Interviewer: An arginine stands out on this target, a RidA family protein from Acidocella, with the antibody's first heavy-chain loop gathered against it.

The target is: MIHKRIRPFNTKDTYPEQRLDNDLCQAVVAGKTIYLRGQVAQDLDTRENVAVGDPSGQAEKVMANITLLLGECGAGLETICKVTVYLTDIRHREPVYRVLGRWMKGVYPVFTGLVVVALARPEWLVEVDIIAELP

The starting Fv, numbered sequentially along each chain, is: VH: QVQLQQSGADLVRPGASVKLSCTASGFDFTGYYLHWVKQRPEQGLEWIGRIDPFDGKTKYAPKFQDKATLTADTSSNTAYLQLSSLTSEDTAVYYCGREYKYDSWGQGTTLTVSS VL: DIVMTQSQKLMSTSVGDRVSITCKASQIVSYELAWYQQKPGQSPKPLIYLAMFRHTGVPDRFTGSGSGTDFTLTINNVQSDDLADYFCLQDYDFPLTFGAGTKLELK

The two are predicted to dock like this:
């Protein structure tokens, strides 16, 4: 592979009900740039959904996943440049942003927050995209 | 500097209630969960629960759900652990801690329940 | 409740040794495990979070490893200041649960 790929998987293993067959991964390192797959409240090892119905709890799991993936890329939360937050309900914005803010205190990333009709599974209330850069 | 200052040792009788305090300084009190932990020599460390001081929402271990009440007072940056219907089993050191991942712990409060 | 087992209750070592303290979960906790150090009369001090990341100020000789159910805290080049009790904690599912601890002492 031309770029370093972290935690490869196929969508048939993650979305068995959706008849998908795509080879993806959780992170790509291209030069110094780190691209994370949009993270949801699904455990990276067991694939269990956690904190169902709890937007703050889902944001906690999302940030734990992001921290682990950045660590596997040789980076930390301080390297985050861009954050994109996808919500299924505007009422989740404040509790989700409070959690993200605690984890990223002092980081100062650029943020875009959006409300969307749906995420790839109905249990997921929040998804977070990350772009970071190695020092 | 992050600090969690806990109330002093307490001696109480069985059947009473007690309210232990944990006063925060050096950080945004409403920005972090605060956890409470019980320590006894033979039972080790037991997680009691946590509180979000921003909105008062709590989570308890099932063992402590009818024993412990967590509250927070944002005007004084103080979290409280209230223990009810005290028995000798409640004799322990109690710690408060800010979100274990970023954490400071308080110095601990020794509670002795004795006739 | 998830039971966290530290099978070594007491480990004897010498200054300069490499020591491995283990922690096993009764069910999968993924990478959501922390390690704490506690000296007599003191509160626990954080060492490791998310199985492998050192807290600020923790010396490089402390390393965490493992995922799933089997976790290890490794202390390289043990110093006399490292003689303490060591506890693991899982944060995967409520209630949060600690291991019973491993005491590290001099031979």
């Amino acid at each position: 592979m031309i770029h370093k790929r972290i935690r490869p998987f196929n969508t048939k293993d993650t979305y068995p009900e959706q008849r998908l067959d795509n080879d993806l991964c959780q992170a790509v390192v291209a030069g110094k740039t780190i691209y994370l797959r949009g993270q949801v409240a699904q455990d990276l090892d067991t694939r269990e959904n956690v904190a169902v119905g709890d937007p703050s709890g889902q944001a906690e799991k999302v940030m734990a996943n992001i921290t682990l993936l950045l660590g596997e890329c040789g980076a930390g939360l301080e390297t985050i440049c861009k954050v994109t937050v996808y919500l299924t309900d505007i009422r989740h914005r404040e509790p989700v942003y409070r959690v993200l803010g605690r984890w990223m205190k002092g980081v100062y990333p650029v943020f875009t927050g959006l409300v969307v009709v749906a995420l790839a599974r109905p249990e997921w209330l929040v998804e977070v995209d990350i772009i970071a850069e190695l020092p | 500097q992050v600090q969690l200052q806990q109330s002093g040792a307490d001696l109480v009788r069985p059947g009473a209630s007690v309210k232990l305090s944990c006063t925060a300084s050096g950080f945004d009190f409403t920005g972090y969960y605060l956890h409470w932990v019980k320590q006894r020599p033979e039972q080790g460390l037991e997680w009691i629960g946590r509180i979000d001081p921003f909105d008062g929402k709590t989570k308890y271990a099932p063992k402590f759900q009818d024993k412990a009440t967590l509250t927070a007072d944002t005007s004084s940056n103080t979290a409280y652990l209230q223990l009810s219907s005290l028995t000798s089993e409640d004799t322990a050191v109690y710690y408060c801690g800010r979100e274990y991942k970023y954490d400071s712990w308080g110095q601990g409060t020794t509670l002795t329940v004795s006739s | 409740d998830i039971v966290m087992t530290q099978s070594q209750k007491l480990m004897s070592t010498s200054v300069g040794d490499r020591v491995s303290i283990t922690c096993k979960a009764s069910q999968i906790v993924s990478y959501e495990l922390a390690w704490y150090q506690q000296k007599p009369g003191q509160s626990p001090k954080p060492l490791i979070y998310l199985a492998m990341f050192r807290h600020t100020g923790v010396p490089d000789r402390f390393t965490g490893s493992g995922s799933g159910t089997d976790f290890t805290l490794t202390i390289n080049n043990v110093q006399s200041d490292d003689l303490a009790d060591y506890f693991c904690l899982q944060d995967y599912d409520f209630p949060l649960t600690f291991g019973a601890g491993t005491k590290l002492e001099l031979k």

Designer: Every structure and binding outcome here is a computed prediction, and none comes from an assay.

Interviewer: How would you characterise light-chain Ser30Ala/Tyr31Phe?

Designer: Predicted binding is severely impaired. Ser30 hydrogen-bonds to target Asp43 and Asp45, while Tyr31 bonds to Asn65 and rests against Leu44, Ala64 and Leu68. Removing both hydroxyls may undo that anchoring, but the mutant has no reliable pose to inspect.

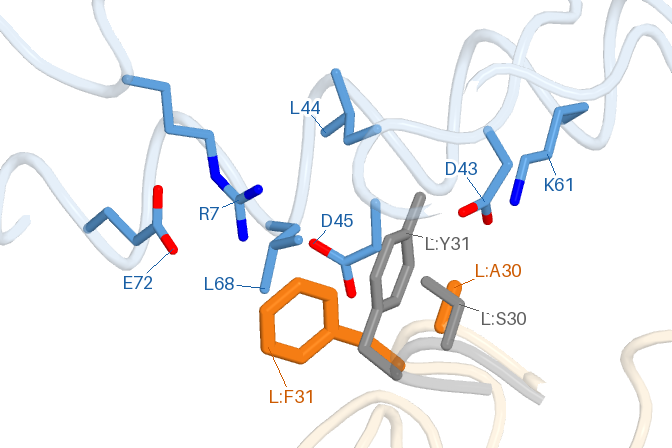
Light-chain Ser30Ala/Tyr31Phe overlaid on the earlier pose, with old side chains gray, new ones orange, and target residues, including Asp43 and Asp45, blue. Each close-up shows one of several predicted models, with close polar atoms joined by dashes; only those that persist from model to model count as bonds in the text.

Interviewer: True or false: heavy-chain Tyr32Thr/light-chain Tyr31Asp outperforms the template, meaning the best design so far.

Designer: False, it is predicted to fall far short and cannot be placed confidently. It removes the heavy-chain ring against target Arg102 and the light-chain ring against Leu44, Ala64 and Leu68. Either loss could matter.

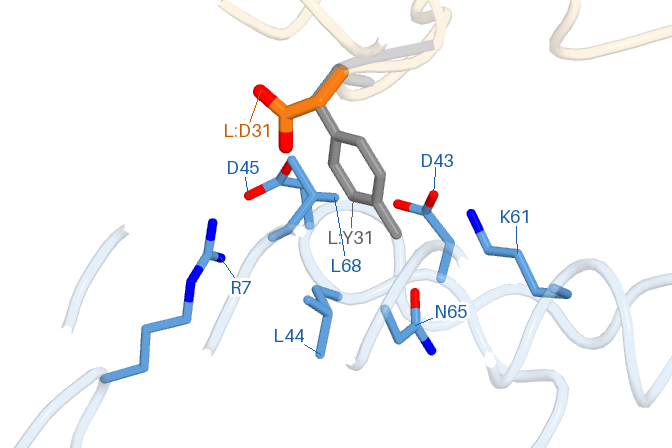
Light-chain Tyr31Asp near target Asp43, Leu44 and Asp45.

Interviewer: Could light-chain Asp93Lys boost binding?

Designer: Yes, a boost is predicted. The aspartate has no stable contact, whereas lysine forms a salt bridge with target Glu48, so matching that charge probably helps. Heavy-chain Tyr33 also settles against target Glu60. This becomes the template.

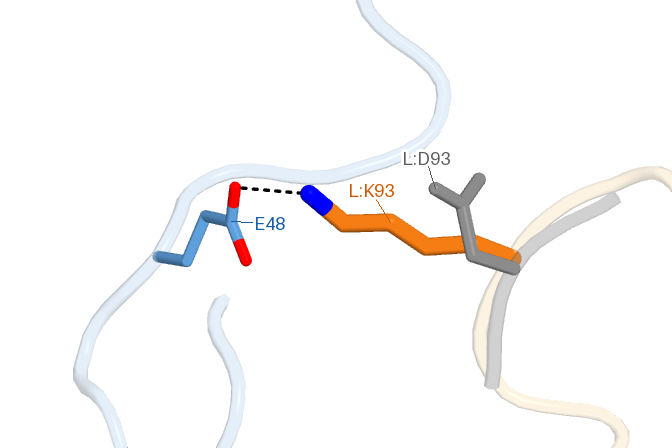
Light-chain Asp93Lys beside target Glu48.

Interviewer: Is heavy-chain Glu99Asp/light-chain Glu32Tyr expected to increase affinity?

Designer: No, a decrease is expected. Neither acid at heavy-chain 99 holds a steady contact. Light-chain 32 escapes the like charge of target Asp43, but trades its Lys61 salt bridge for packing against Lys61 and Ala64. The pose shifts, and light-chain Tyr31 leaves Leu44 and Ala64, which may add to the cost.

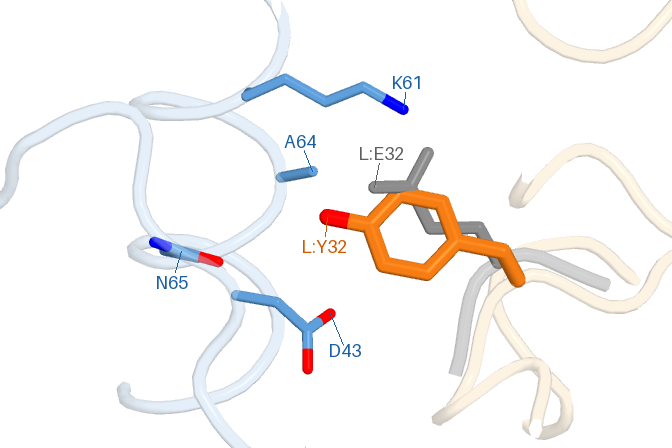
Light-chain Glu32Tyr near target Asp43, Lys61 and Ala64.

Interviewer: How does heavy-chain Tyr33His/light-chain Tyr92Lys look?

Designer: Very poor: modelled binding deteriorates sharply, with no dependable pose. In the template, Tyr33 lies against target Glu60 and Arg102, while Tyr92 touches Asp43 and hydrogen-bonds to Thr46 and Glu48. The replacements presumably cannot preserve all of that.

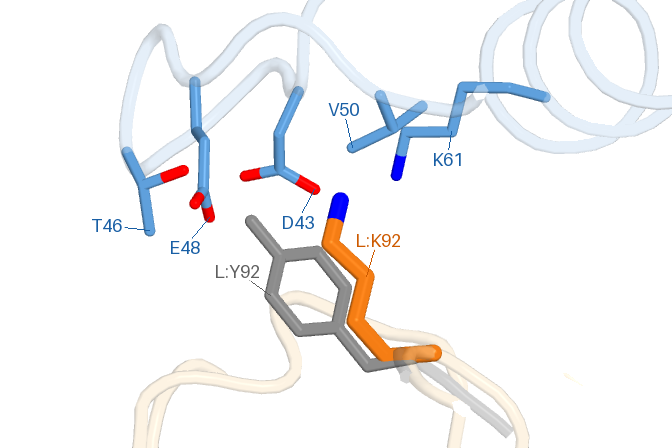
Light-chain Tyr92Lys overlaid on the earlier pose, near target Asp43, Thr46 and Glu48.

Interviewer: Characterise light-chain Leu50Met/Tyr92Gln.

Designer: Predicted binding is greatly impaired. Methionine keeps target Ala64 but loses Thr67. Glutamine bonds to Asp43 instead of Thr46 and Glu48, perhaps lacking tyrosine's reach. Heavy-chain Tyr32 and Tyr33 also lose packing, although heavy-chain Asp52 gains a salt bridge to target Arg102.

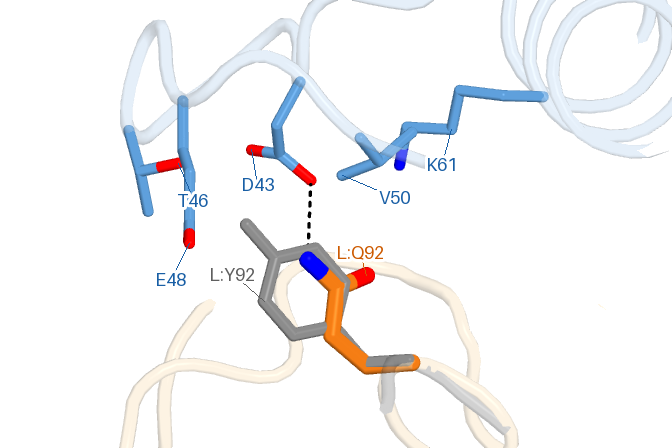
Light-chain Tyr92Gln near target Asp43, Thr46 and Glu48.

Interviewer: True or false: heavy-chain Phe54Leu/Lys101Leu beats the template.

Designer: False, it is predicted to bind far worse, and its placement is uncertain. Phe54 leans on target Arg98, and Lys101 on Trp103. Both pair an aromatic ring with a positive side chain, an attraction leucine cannot supply, which may explain the drop.

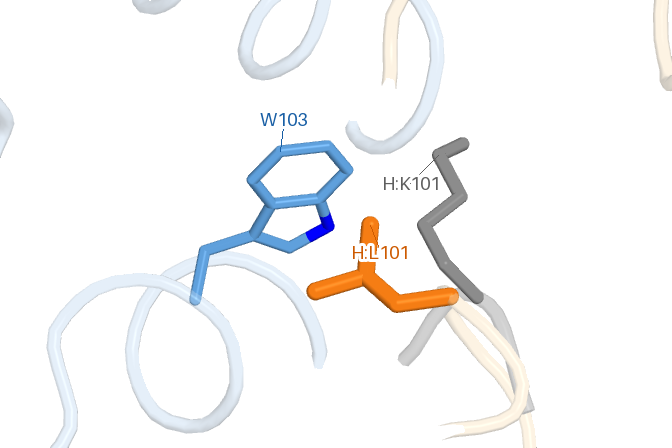
Heavy-chain Lys101Leu beside target Trp103.

Interviewer: Could heavy-chain Gly31Asp/light-chain Tyr31Lys strengthen binding?

Designer: Yes, the prediction is stronger binding, and both join the template. The aspartate retains glycine's backbone hydrogen bond to target Arg102 and adds a salt bridge to Lys105. The lysine gives up target Leu44, Ala64 and Asn65, keeps Leu68, and pairs with Asp45 despite nearby Arg7. Light-chain Ser67 also bonds to Asp45. Complementary charge plausibly helps, though neither mutation can be credited alone.

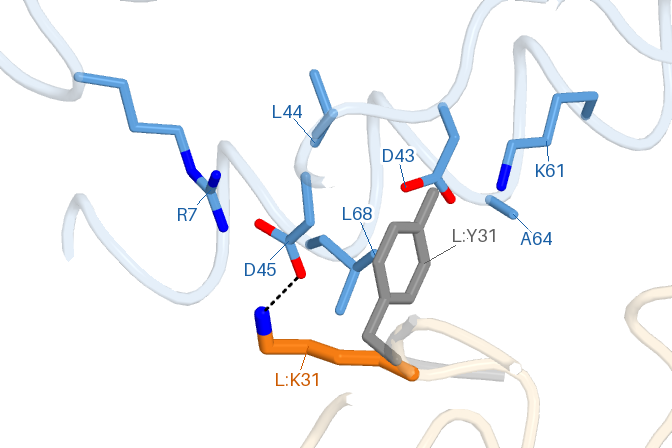
Light-chain Tyr31Lys near target Arg7, Asp45 and Leu68.

Interviewer: Should we expect higher affinity from heavy-chain Phe54Trp/Tyr100Gln?

Designer: Yes, an increase is expected, and both are carried forward. The larger ring at 54 keeps target Arg98 and reaches Glu94. Position 100 exchanges contact with Trp103 for packing against Arg102 and a hydrogen bond to its backbone. The gain could come from either.

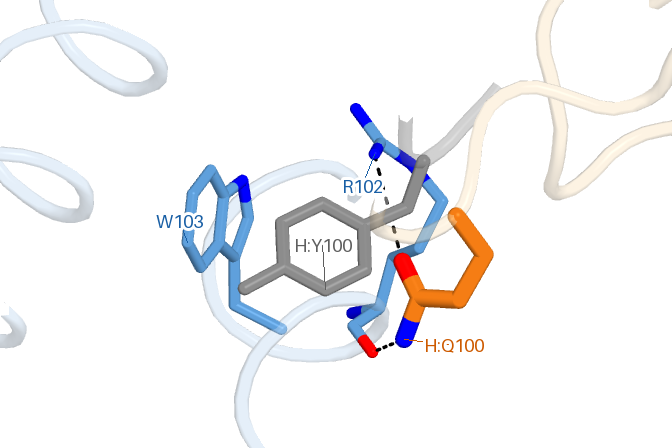
Heavy-chain Tyr100Gln beside target Arg102 and Trp103.

Interviewer: How does heavy-chain Glu99Asn/light-chain Leu50Val look for binding?

Designer: Poor, with a large predicted loss. Glu99 only grazes target Arg102, and asparagine finds no lasting partner. Leu50 spans target Ala64, Thr67 and Leu68, while the shorter valine reaches only Leu68, probably loosening the fit along that helix. Heavy-chain Asp31 also loses its backbone bond to Arg102.

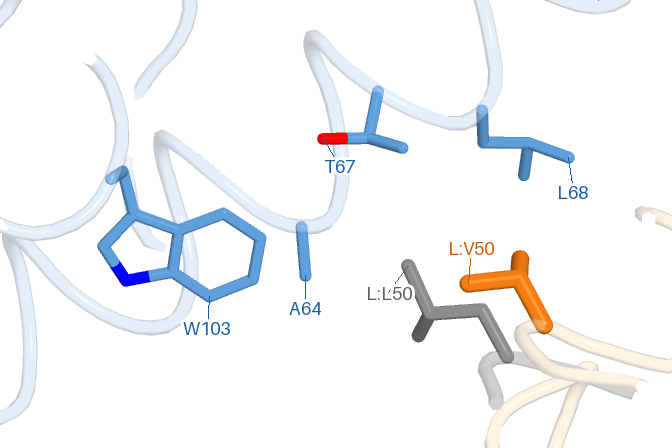
Light-chain Leu50Val near target Ala64, Thr67 and Leu68.

Interviewer: What is the outcome of heavy-chain Gln100Leu/light-chain Leu50Phe?

Designer: Computed binding is impaired. Leucine at 100 loses glutamine's contacts with target Arg102. Phenylalanine keeps Ala64 and Thr67 but misses Leu68, and light-chain Phe53 slips off Thr67. Shape may matter more than bulk there.

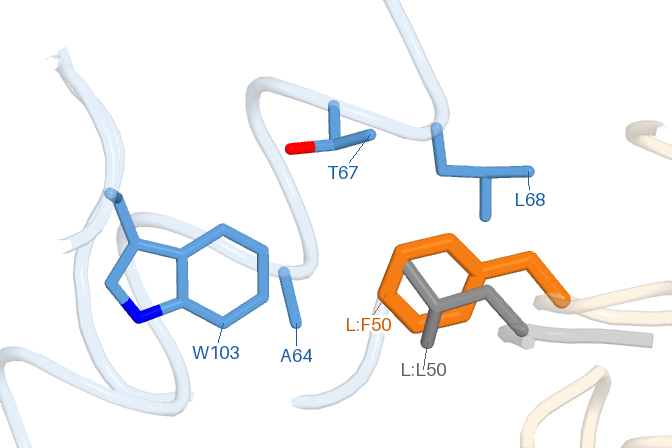
Light-chain Leu50Phe near target Ala64, Thr67 and Leu68.

Interviewer: True or false: light-chain Ser30Asp would outperform the template.

Designer: False, it is predicted to underperform badly. Serine hydrogen-bonds to target Asp43, whereas aspartate puts negative charge beside Asp43 and Asp45. Repulsion likely outweighs its new salt bridge to Lys61. Light-chain Lys31 also loses target Asp45, and light-chain Tyr92 its bond to Thr46.

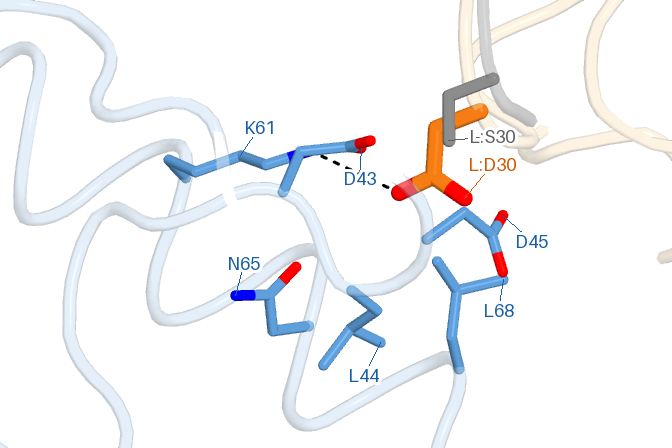
Light-chain Ser30Asp near target Asp43, Asp45 and Lys61.

Interviewer: Could heavy-chain Glu99Asp/light-chain Lys31Tyr boost binding?

Designer: No, predicted binding falls. Asp99 turns a glancing contact with target Arg102 into a salt bridge, and tyrosine recovers Leu44, Ala64 and Asn65. But target Asp45 loses both light-chain Lys31 and Ser67, which may be the more valuable interactions.

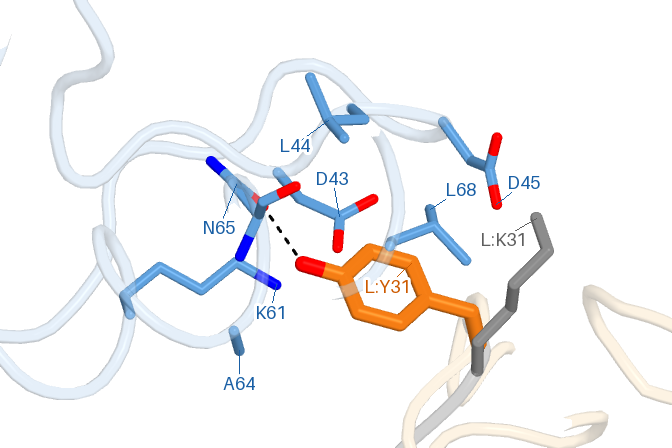
Light-chain Lys31Tyr near target Leu44, Asp45 and Asn65.

Interviewer: Is heavy-chain Thr30Asn/Gln100Val expected to raise affinity?

Designer: No, little change is expected, so the template stays. Position 30 bonds to target Arg98 through backbone either way. Valine rests on Trp103 instead of bonding to Arg102, and heavy-chain Asp31 loses target Lys105. Those polar contacts therefore seem replaceable.

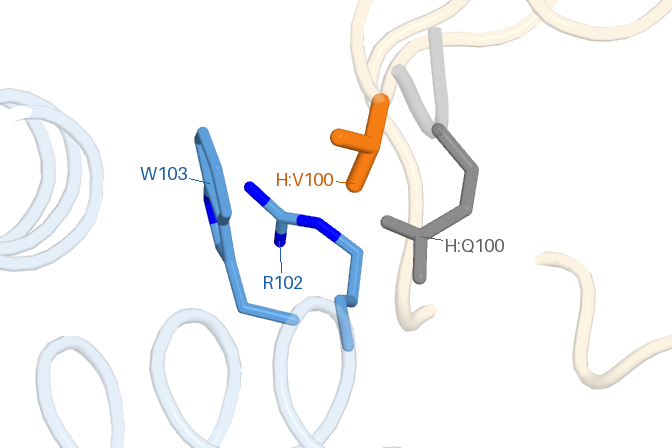
Heavy-chain Gln100Val beside target Arg102 and Trp103.

Interviewer: How does heavy-chain Tyr33Trp/Asp52Glu look?

Designer: Promising: modelled binding improves, making this the template. Tryptophan leaves target Arg102 and spreads over Ser56, Gly57 and Glu60, where glycine's missing side chain may leave room for a broad ring. Position 52 swaps its Arg98 salt bridge for a hydrogen bond to Ser56. Heavy-chain Asp31 switches from target Lys105 to Arg98, and heavy-chain Gln100 bonds to Trp103.

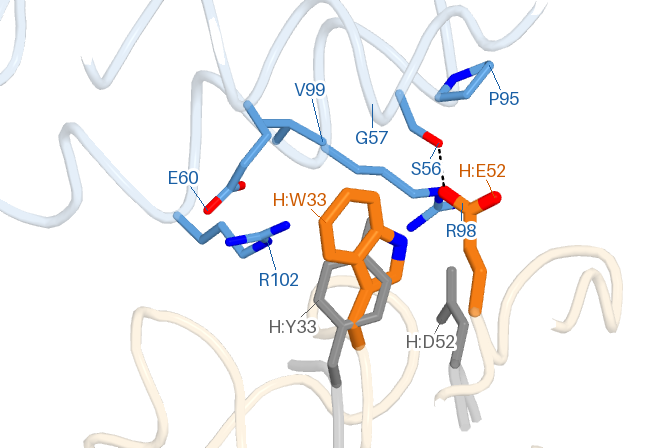
Heavy-chain Tyr33Trp/Asp52Glu near target Ser56, Gly57, Glu60 and Arg98.

Interviewer: Characterise light-chain Phe53Tyr/Tyr92Asp.

Designer: Predicted binding is much weaker. Tyr53 gains a hydrogen bond to the backbone of target Thr67 but loses phenylalanine's packing against Leu68 and Gly71. Asp92 forfeits the bonds to Thr46 and Glu48, and is probably repelled by Asp43 and Glu48.

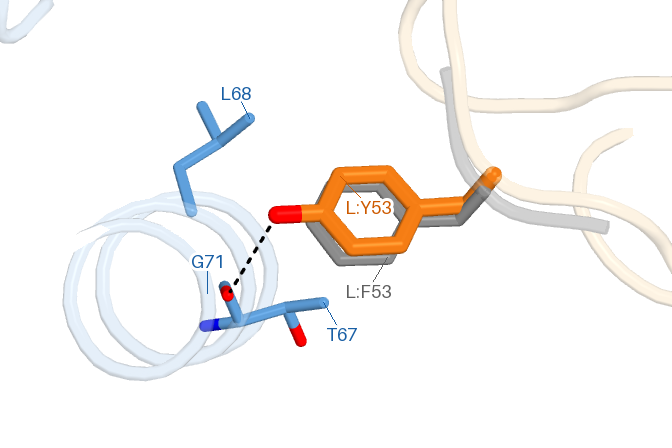
Light-chain Phe53Tyr near target Thr67, Leu68 and Gly71.

Interviewer: True or false: heavy-chain Thr30Arg/Arg50Tyr outperforms the template.

Designer: False, they roughly tie in predicted binding, so the template stands. Arg30 replaces a hydrogen bond to target Arg98 with a like charge, and Tyr50 merely brushes Asp54, formerly a salt-bridge partner. Heavy-chain Lys57 picks up target Asp54 and Ser56, perhaps compensating.

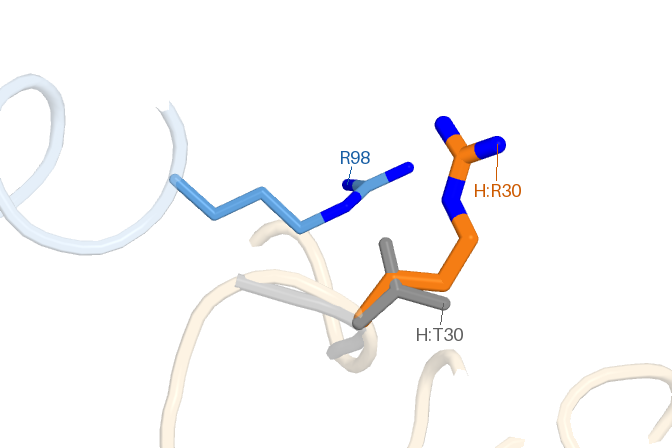
Heavy-chain Thr30Arg beside target Arg98.

Interviewer: Which design is best overall?

Designer: The one combining heavy-chain Gly31Asp/Tyr33Trp/Asp52Glu/Phe54Trp/Tyr100Gln with light-chain Tyr31Lys/Asp93Lys. It is predicted to bind far better than the start, with a confidently modelled interface.

Its sequence is: VH: QVQLQQSGADLVRPGASVKLSCTASGFDFTDYWLHWVKQRPEQGLEWIGRIEPWDGKTKYAPKFQDKATLTADTSSNTAYLQLSSLTSEDTAVYYCGREQKYDSWGQGTTLTVSS VL: DIVMTQSQKLMSTSVGDRVSITCKASQIVSKELAWYQQKPGQSPKPLIYLAMFRHTGVPDRFTGSGSGTDFTLTINNVQSDDLADYFCLQDYKFPLTFGAGTKLELK

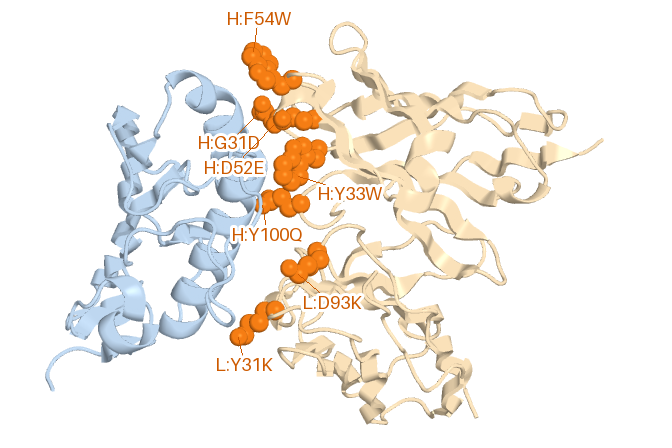
The final complex, with the target pale blue, the antibody pale orange and changed side chains as orange spheres.

Interviewer: What does this target want from a binder?

Designer: The predictions favor hydrogen-bond donors and positive charge facing the target's acidic loop of Asp43, Asp45 and Glu48: light-chain Ser30, Lys31, Tyr92 and Lys93. Along the helix bearing Ala64, Thr67 and Leu68, they favor hydrophobic light-chain Leu50 and Phe53, with light-chain Glu32 pairing with target Lys61.

On the heavy chain, they favor broad rings at 33 and 54, against target Gly57 and Arg98 respectively, and acids at 31 and 52, facing Arg98 and Ser56. Heavy-chain 30 and 100 appear more tolerant.

They argue against adding acids beside the acidic loop, or replacing light-chain Leu50 or Tyr92. Only Ser30Asp and Asp93Lys appear as single mutations, so the charge preference at those light-chain positions is the firmest lesson, and the rest is inferred from pairs.